# Reshaping a nanobody against FliS

The target was the flagellar export chaperone FliS from *Enterococcus italicus*.

Target sequence: MNYQNAQANYLANQILSASPNRLIELLFENAIKQTKLAEMAVEKQDILAIHTHLIKAQKIVSELQQSLNPEVNPELTNDLEALYEFIYQKLVTANINKESKSIQEAQKLLMELLETWQTIMVQQ

Starting nanobody, numbered sequentially along the chain: QVQLVESGGGLVQAGGSLRLSCAASGSILGKRMMGWYRQAPGKQRELVAAISRDEITYYADSVKGRFTLSRDNAKNTVYLQMNSLKPEDTAVYYCNVILGLEYWGQGTQVTVSS

The predicted pose of the binder on its target:
């Protein structure tokens, strides 16, 4: 079923038509955005901006972790819980060390998970 | 359709090593994140290691430093090198696609004696 872009333009309609899948997609997209901003901040050696964007990314990944419902699909939940925690720790490491490698790895994992999520949800 | 076949299990003494193999039909290994799971009797299946399409590796805390995950794209195979094995590593080991379909292979038994 195709829930159309026409519904996304209204605040009340977005709230009412926002599915768990759409909310999850937005969380992934925003986490990825924060990692890109953090990466740019590393290139500029802007310590405060690195911290700010990585903390935002960490909070978004925590929201993804909290969105899991083990009663619905425990194996899917266990996989995602392990992977979200792994990504979270890479963001923590990147923030401690102010370095690009862990940011880039977290970003690649988030992008791959988003792509997989979109593929799975289209089949519904 | 995708088929995943595990091999390389066996009986080994604590401190020993084994290398597990996961052979996949088709070209799925280069496109999807792959994982190794294990299930001991009466326990839930748990993810022990995963490798992304960009070769980023994850390890559960219980195996970190002892297990190494790698892949050979030419052979369409993923390997799990298990070193310093402990009796608590005893389980049936499975490979699958992360966030994959619900079907599982037969797995490969790993038994670590004390």
């Amino acid at each position: 079923m195709n829930y159309q872009n026409a519904q996304a333009n209204y605040l009340a309609n977005q709230i009412l038509s926002a599915s768990p899948n759409r909310l999850i997609e937005l969380l992934f997209e925003n986490a990825i955005k924060q990692t890109k901003l953090a990466e740019m901040a590393v290139e500029k050696q802007d310590i405060l901006a690195i911290h700010t964007h990585l903390i935002k990314a960490q909070k978004i990944v925590s929201e993804l972790q909290q969105s899991l419902n083990p009663e619905v699909n425990p194996e899917l939940t266990n996989d995602l819980e392990a992977l979200y925690e792994f990504i979270y720790q890479k963001l923590v490491t990147a923030n401690i060390n102010k370095e690009s490698k862990s940011i880039q790895e977290a970003q690649k994992l988030l992008m791959e998970l988003l792509e997989t999520w979109q593929t799975i949800m289209v089949q519904q | 359709q995708v088929q995943l076949v595990e091999s390389g299990g066996g009986l080994v003494q604590a401190g020993g090593s084994l290398r597990l193999s996961c052979a996949a039909s088709g070209s799925i290994l280069g496109k999807r994140m792959m994982g190794w799971y294990r299930q001991a009797p009466g326990k839930q299946r748990e993810l022990v290691a995963a490798i992304s399409r960009d070769e980023i590796t994850y390890y559960a805390d219980s195996v970190k430093g002892r297990f190494t995950l790698s892949r050979d794209n030419a052979k369409n195979t993923v390997y799990l090198q298990m070193n310093s094995l402990k009796p608590e590593d005893t389980a049936v080991y499975y490979c699958n696609v992360i966030l994959g379909l619900e079907y599982w292979g037969q797995g490969t038994q790993v038994t670590v004696s004390s």

Nobody measured binding here; all structures and outcomes came from computational prediction.

## CDR2 and the target surface around Phe86

The first mutant was R53Q+I56Y+I98A. Binder Arg53 had formed a salt bridge with target Glu115, Ile56 had nestled among target Phe86, Glu105, Lys108 and Leu109, and Ile98 had touched target Leu83. With these swaps, the nanobody was predicted to bind much worse. No reliable pose emerged, perhaps because a charge pair and two hydrophobic contacts were disturbed together.

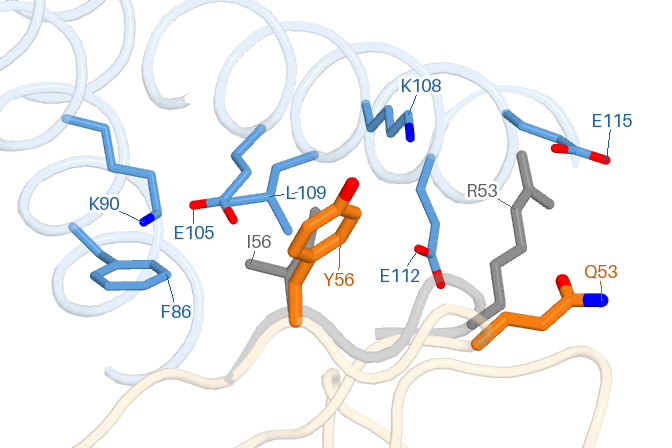
I56Y and R53Q on the earlier pose near target Phe86, Leu109 and Glu115, with old side chains gray, new ones orange and target residues blue. Here and below, any dashes link polar atoms that lie close in one sampled model; a bond that most other predictions lack is treated as absent in the text.

Next came D54P+I56Y+I98L+L99W. Besides the Ile56 and Ile98 contacts, this involved binder Asp54, against target Lys108, and Leu99, against target Leu76, Leu80 and Thr116. The predicted binding verdict: greatly worsened. The binder could not be placed confidently; proline may have strained CDR2, or the aromatic rings may have been too bulky.

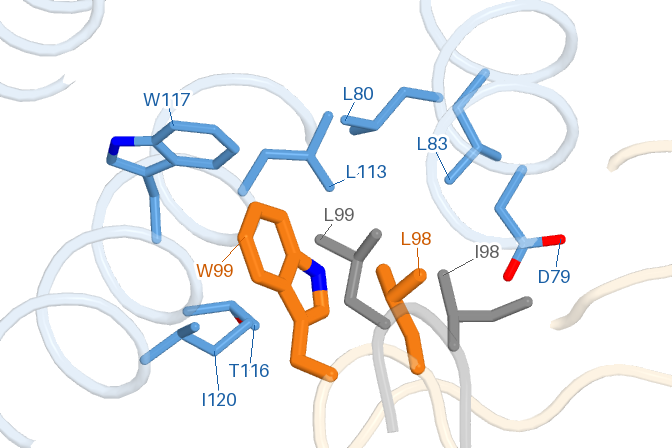
L99W and I98L on the earlier pose, near target Leu80, Leu83 and Thr116.

R53D+Y58I replaced the arginine paired with target Glu115 and the tyrosine resting on target Phe86. Here is what that did in the model: it lowered affinity sharply. The pose was uncertain, but an aspartate facing target Glu112 and Glu115 would probably be repelled.

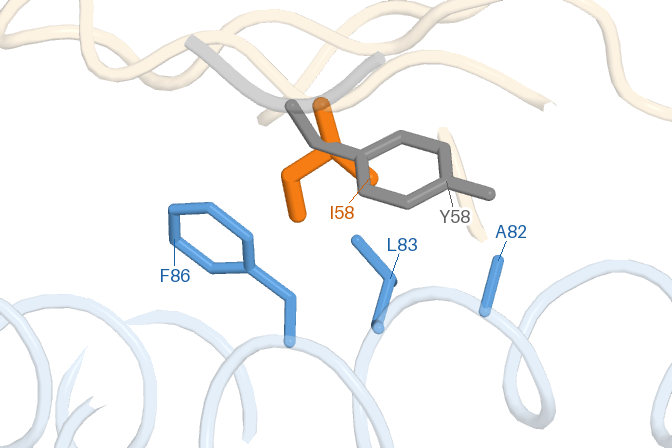
Y58I beside target Ala82, Leu83 and Phe86.

I56S+I98L changed the isoleucines touching target Phe86 and Leu109 on one side and Leu83 on the other. With both swaps made, expected binding was much poorer. There was no dependable pose. Serine would leave hydrophobic surface uncovered, though leucine's different branching could also have mattered.

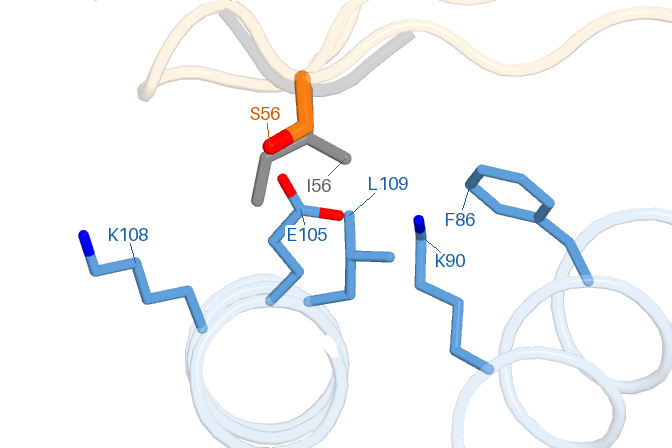
I56S on the earlier pose, near target Phe86, Lys108 and Leu109.

## The loops facing target Glu112 and Asp79

In L29I+R32N+R53K+G100F, binder Leu29 and Gly100 had no stable contacts, Arg32 grazed target Glu112, and Arg53 engaged Glu112 and Glu115. The computed binding verdict: improved, making this the working design. Lys53 preserved the salt bridge and a backbone hydrogen bond to target Glu112, while Phe100 reached target Tyr3 in a shifted pose. The added aromatic surface may have helped, but no swap was isolated.

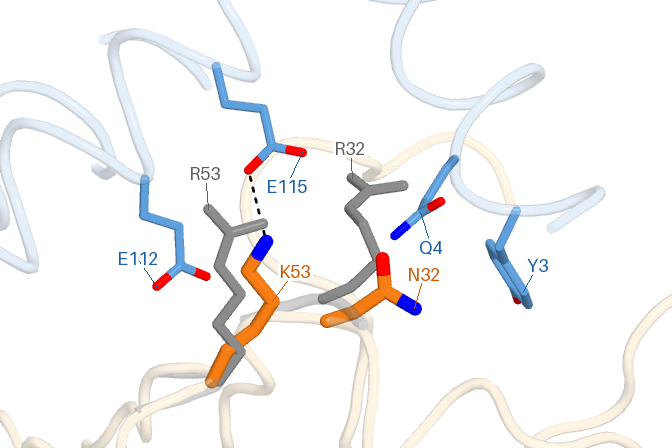
R53K and R32N near target Glu112 and Glu115, with the old binder laid onto the new pose.

I28R+S52R+K53R+L99M followed. Binder Ile28 had no lasting contact, Ser52 brushed target Leu109 and Glu112, Lys53 paired with Glu115, and Leu99 met target Leu76 and Leu80. The effect on predicted affinity was a steep fall, with no trustworthy pose. Arginine had already fitted at 53, so crowding at 52 or poorer packing at 99 seemed likelier causes.

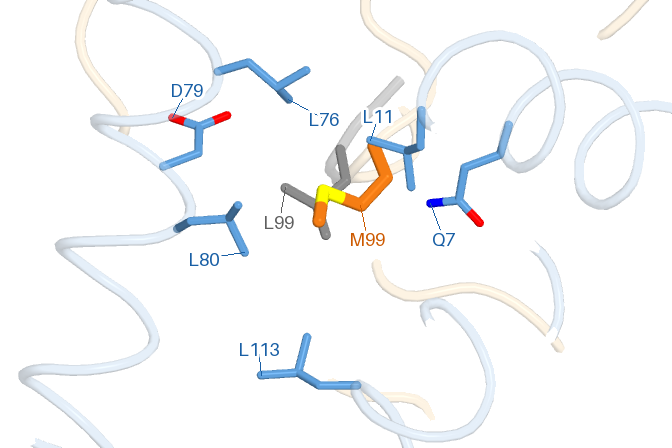
L99M on the earlier pose, near target Leu76, Asp79 and Leu80.

L101H+E102G altered CDR3, where Leu101 lay against target Glu75 and Leu76 and Glu102 had no regular partner. Given these swaps, the nanobody was predicted to bind much better, and both were carried forward. His101 hydrogen-bonded to target Glu75 and Asp79, and binder Tyr58 gained contact with target Ala82. A hydrogen-bond donor plausibly suited this acidic patch, and removing the nearby binder glutamate may have eased repulsion.

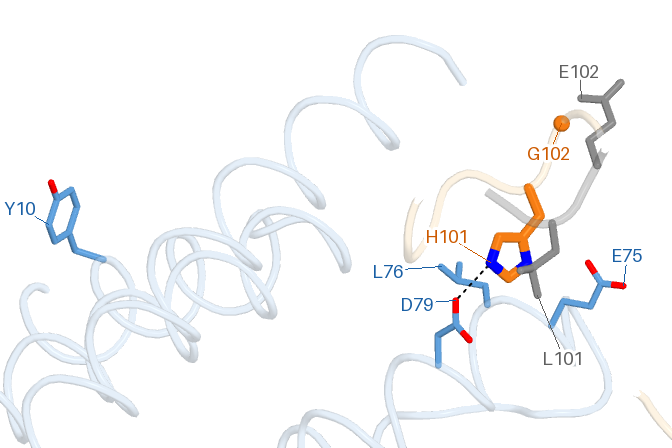
L101H and E102G near target Glu75, Leu76 and Asp79.

K53N+L99I+H101F replaced the lysine paired with target Glu115, the leucine against target Leu76, Leu80 and Thr116, and that new histidine. The modelled binding verdict: much worsened. No convincing pose was found. Asparagine cannot form a salt bridge, nor phenylalanine side-chain hydrogen bonds, so both acidic patches probably lost partners.

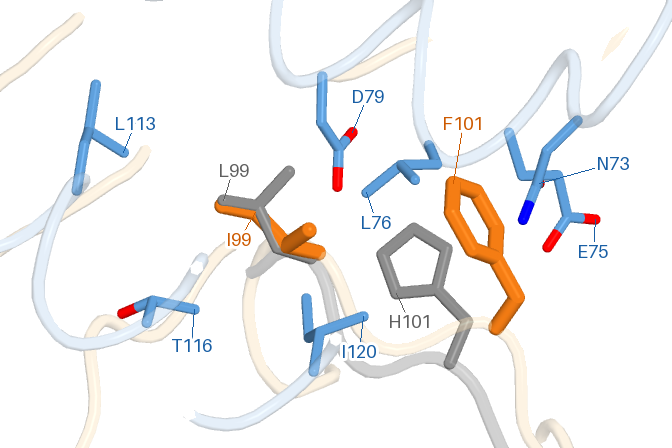
L99I and H101F on the earlier pose, near target Glu75, Leu76 and Asp79.

E55D+H101N shortened binder Glu55, which had no consistent contact, and exchanged the histidine bonded to target Glu75 and Asp79. Here is what the pair did: it cut predicted affinity heavily. Asn101 only skimmed target Asn73, and binder Tyr58 lost target Ala82. Asparagine may have been too short to reach the carboxylates.

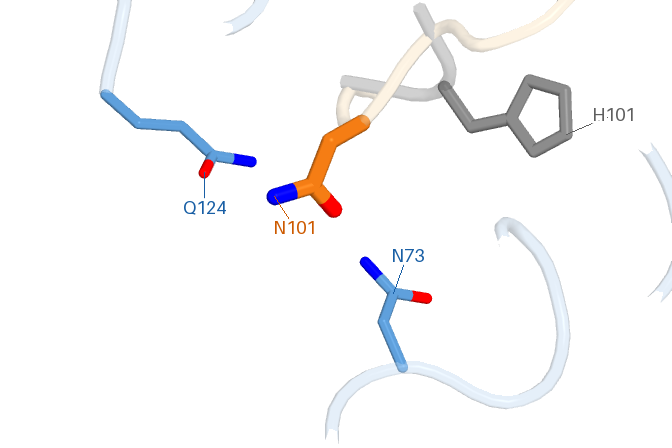
H101N near target Asn73 and Gln124, with the old binder laid onto the new pose.

D54Y+H101K changed the same histidine along with binder Asp54, which sat against target Lys108, close to the like-charged Glu112. With this pair, binding was expected to be far weaker. Yet Lys101 formed a salt bridge with target Asp79, Tyr54 still touched Lys108, and CDR3 gained contacts. Binder Ile56 did lose target Phe86, which may have outweighed those gains.

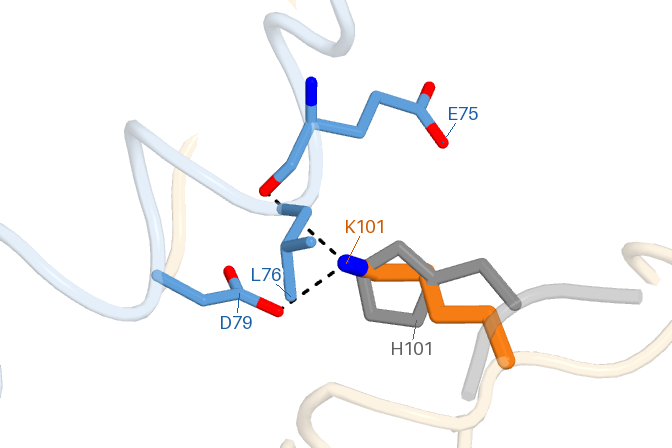
H101K beside target Glu75, Leu76 and Asp79.

## The hydrophobic contacts and their neighbours

I56F+T57I+I98Y enlarged binder Ile56, between target Phe86 and Leu109, and two marginal residues: Thr57 near target Phe86 and Ile98 near target Asp79, Leu83 and Thr116. The predicted binding verdict: severely worsened. The model settled on no pose, possibly because the rings could not be accommodated.

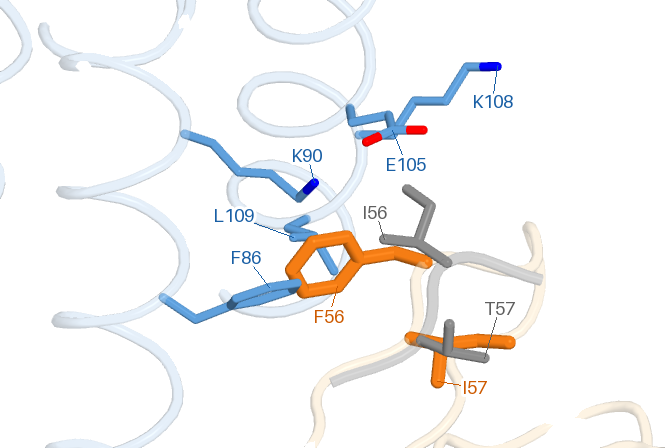
I56F and T57I on the earlier pose, near target Phe86, Lys108 and Leu109.

In G30S+M34I+T57V, binder Gly30 and Met34 made no persistent contact, and Thr57 only grazed target Phe86. These swaps raised predicted affinity, and the mutant became the working design. The contacts were essentially unchanged and did not explain the gain; better-supported loops were one possibility.

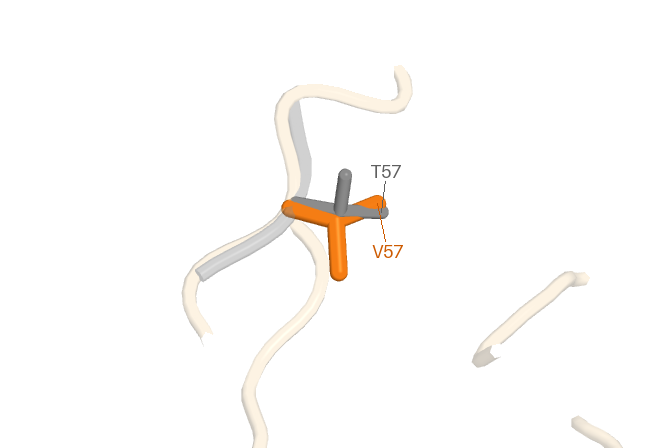
T57V, with no target residue close enough to be drawn.

Y58R+L99F+F100R replaced binder Tyr58, on target Ala82 and Phe86; Leu99, on target Leu76, Leu80 and Thr116; and Phe100, by then on target Ile120. With all three made, the nanobody was predicted to bind far worse. It adopted a different pose, with Arg58 near target Ile120, Phe99 reaching Ile15 and Trp117, and Arg100 paired with Asp79. These contacts apparently could not replace the original fit.

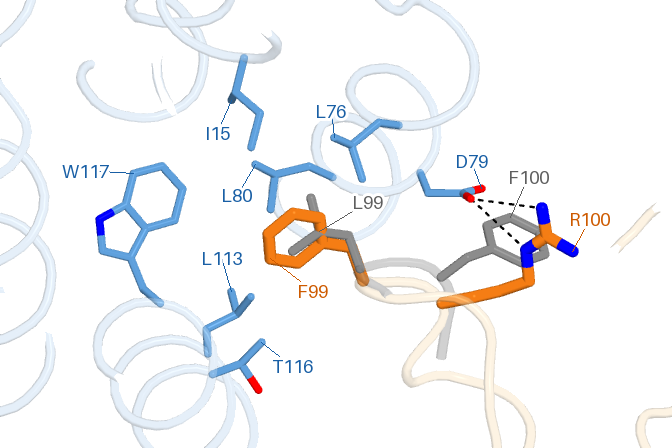
L99F and F100R near target Ile15, Asp79 and Trp117, with the old binder laid onto the new pose.

K53G+I56T+Y58I+L99T trimmed the binder's partner for target Glu115, both residues on target Phe86, and the leucine on Leu76 and Leu80. The computed binding verdict: much worsened. The pose shifted, Ile58 took over the site Ile56 had filled, and Gly53 and Thr99 contributed little. Binder Met33 and Tyr37 lost their hydrogen bonds to target Glu112 and Asp79, suggesting that the smaller residues had let the interface slip.

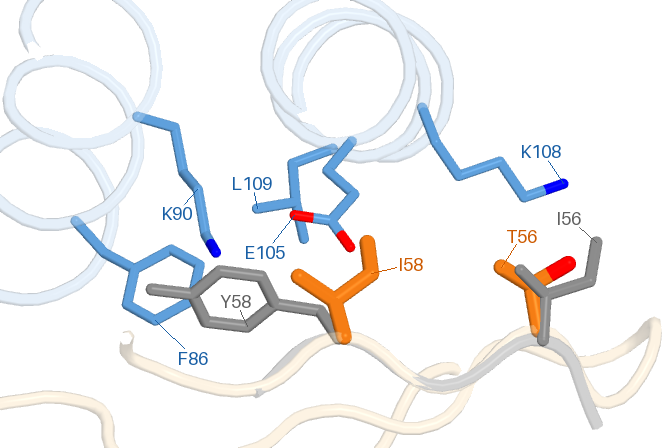
Y58I and I56T near target Phe86 and Leu109, with the old binder laid onto the new pose.

M33Y+Y58W+F100Y enlarged binder Met33, against target Leu83 and Glu112, and the rings lying on target Phe86 and Ile120. The result was a large drop in modelled affinity. Tyr33 added target Leu109 and Leu113, and Trp58 kept its partners, but Tyr100 scarcely reached Ile120 and binder Leu99 lost its backbone hydrogen bond to target Asp79. Extra bulk may have disturbed the fit, though the contacts hardly explained so large a loss.

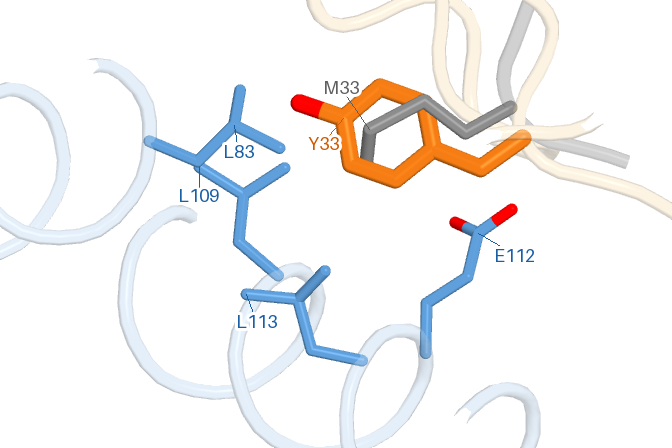
M33Y among target Leu83, Leu109, Glu112 and Leu113.

M33I+I56L+Y58K changed the binder residues covering target Leu83, Leu109 and Phe86. With these in place, much weaker binding was predicted, and no pose was credible. Altered branching and a charge beside target Phe86 could each have spoiled the packing.

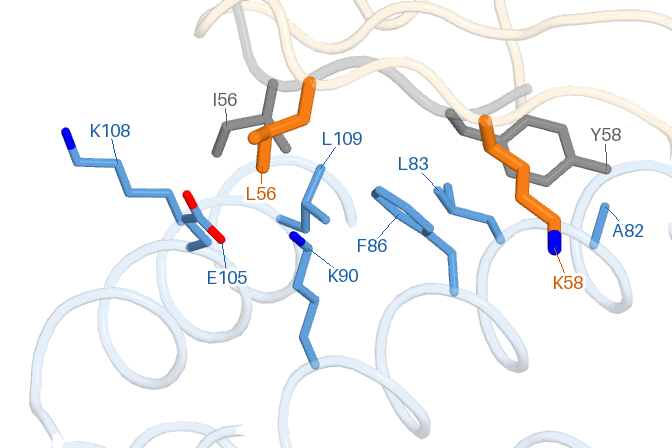
I56L and Y58K near target Ala82, Phe86 and Leu109.

## The acidic patches and adjoining surface

K53R+F100N+H101L+G102K involved binder Lys53 at target Glu115, Phe100 at Ile120, His101 at Glu75 and Asp79, and the contact-free Gly102. The predicted binding verdict: about steady, so the working design stayed. Arg53 formed salt bridges with both target Glu112 and Glu115, while the side-chain contact with Ile120 and the hydrogen bonds from binder positions 99 and 101 to Asp79 disappeared. The extra charge pair may have compensated; histidine was evidently dispensable in this combination.

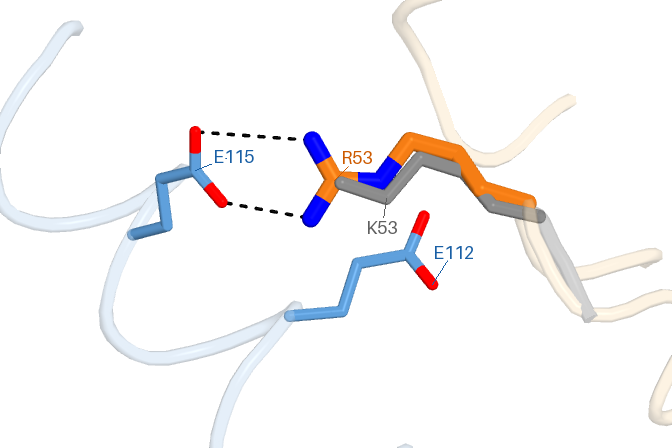
K53R beside target Glu112 and Glu115.

Y58Q+I98R replaced the tyrosine on target Ala82 and Phe86 and the isoleucine skimming Asp79, Leu83 and Thr116. This left expected affinity roughly unchanged, and the mutant was not adopted. In a shifted pose, Gln58 hydrogen-bonded to the backbone of target Ala82 and still touched Phe86, while Arg98 paired with Asp79. These polar contacts perhaps offset the lost ring.

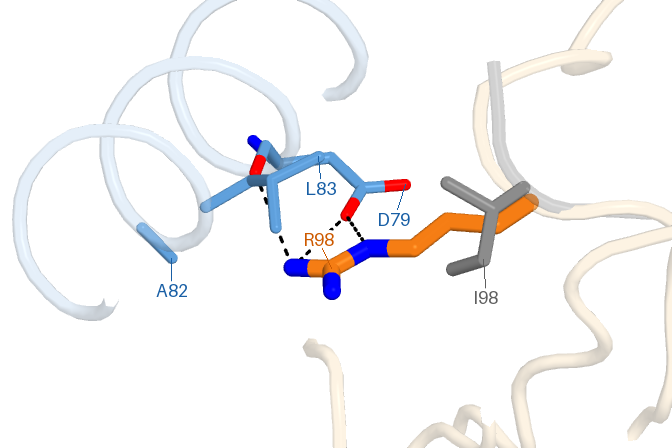
I98R near target Asp79, Ala82 and Leu83, with the old binder laid onto the new pose.

S52Y+D54Y+I56H+L99N changed binder Ser52, near target Glu112; Asp54, on Lys108; Ile56, on Phe86 and Leu109; and Leu99, on Leu76 and Leu80. With these swaps, the nanobody was predicted to bind much worse. No firm pose emerged, probably because two hydrophobic anchors became polar while CDR2 grew crowded.

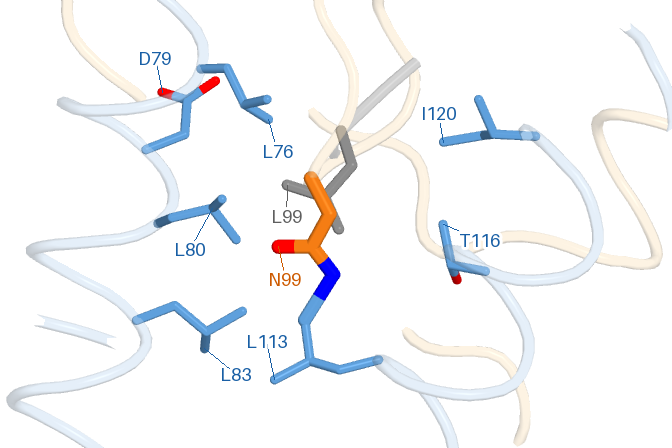
L99N among target Leu76, Leu80 and Thr116.

## What FliS wants from a binder

The best design combined L29I+R32N+R53K+G100F, L101H+E102G and G30S+M34I+T57V. It had a confidently modelled interface and was predicted to bind far better than the start.

Final sequence: QVQLVESGGGLVQAGGSLRLSCAASGSIISKNMIGWYRQAPGKQRELVAAISKDEIVYYADSVKGRFTLSRDNAKNTVYLQMNSLKPEDTAVYYCNVILFHGYWGQGTQVTVSS

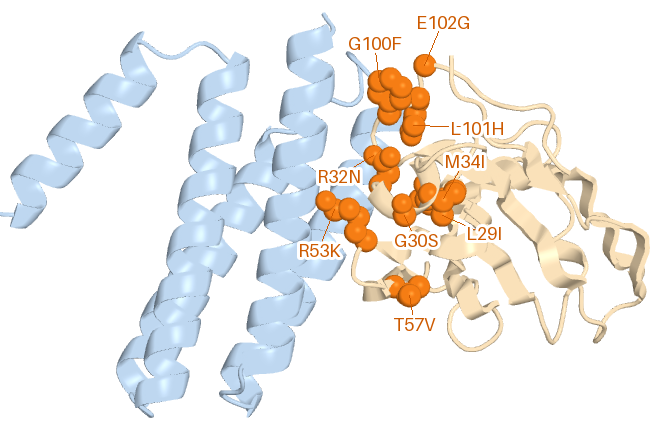
The final complex, with the target pale blue, the binder pale orange and side chains that differ from the start as orange spheres.

The predictions favored two aliphatic anchors on the target's helices: binder Ile56 against Phe86 and Leu109, and Leu99 against Leu76, Leu80 and Thr116. Every mutant altering either fared far worse, although each carried other swaps too. Binder Met33 covered target Leu83, Tyr58 lay on Ala82 and Phe86, and Phe100 reached Ile120.

Around this core, they favored partners for the target's acids: lysine or arginine at binder position 53 for Glu115, the Met33 and Lys53 backbones for Glu112, and binder Tyr37, His101 and the Leu99 backbone for Asp79. His101 arrived together with the loss of binder Glu102, and could revert to leucine alongside other swaps at little predicted cost.

The predictions argued against removing the positive charge at 53, adding bulk at 33, 52 or 54, or reshaping either anchor. An added salt bridge or a broader contact was not enough when the existing fit was disturbed.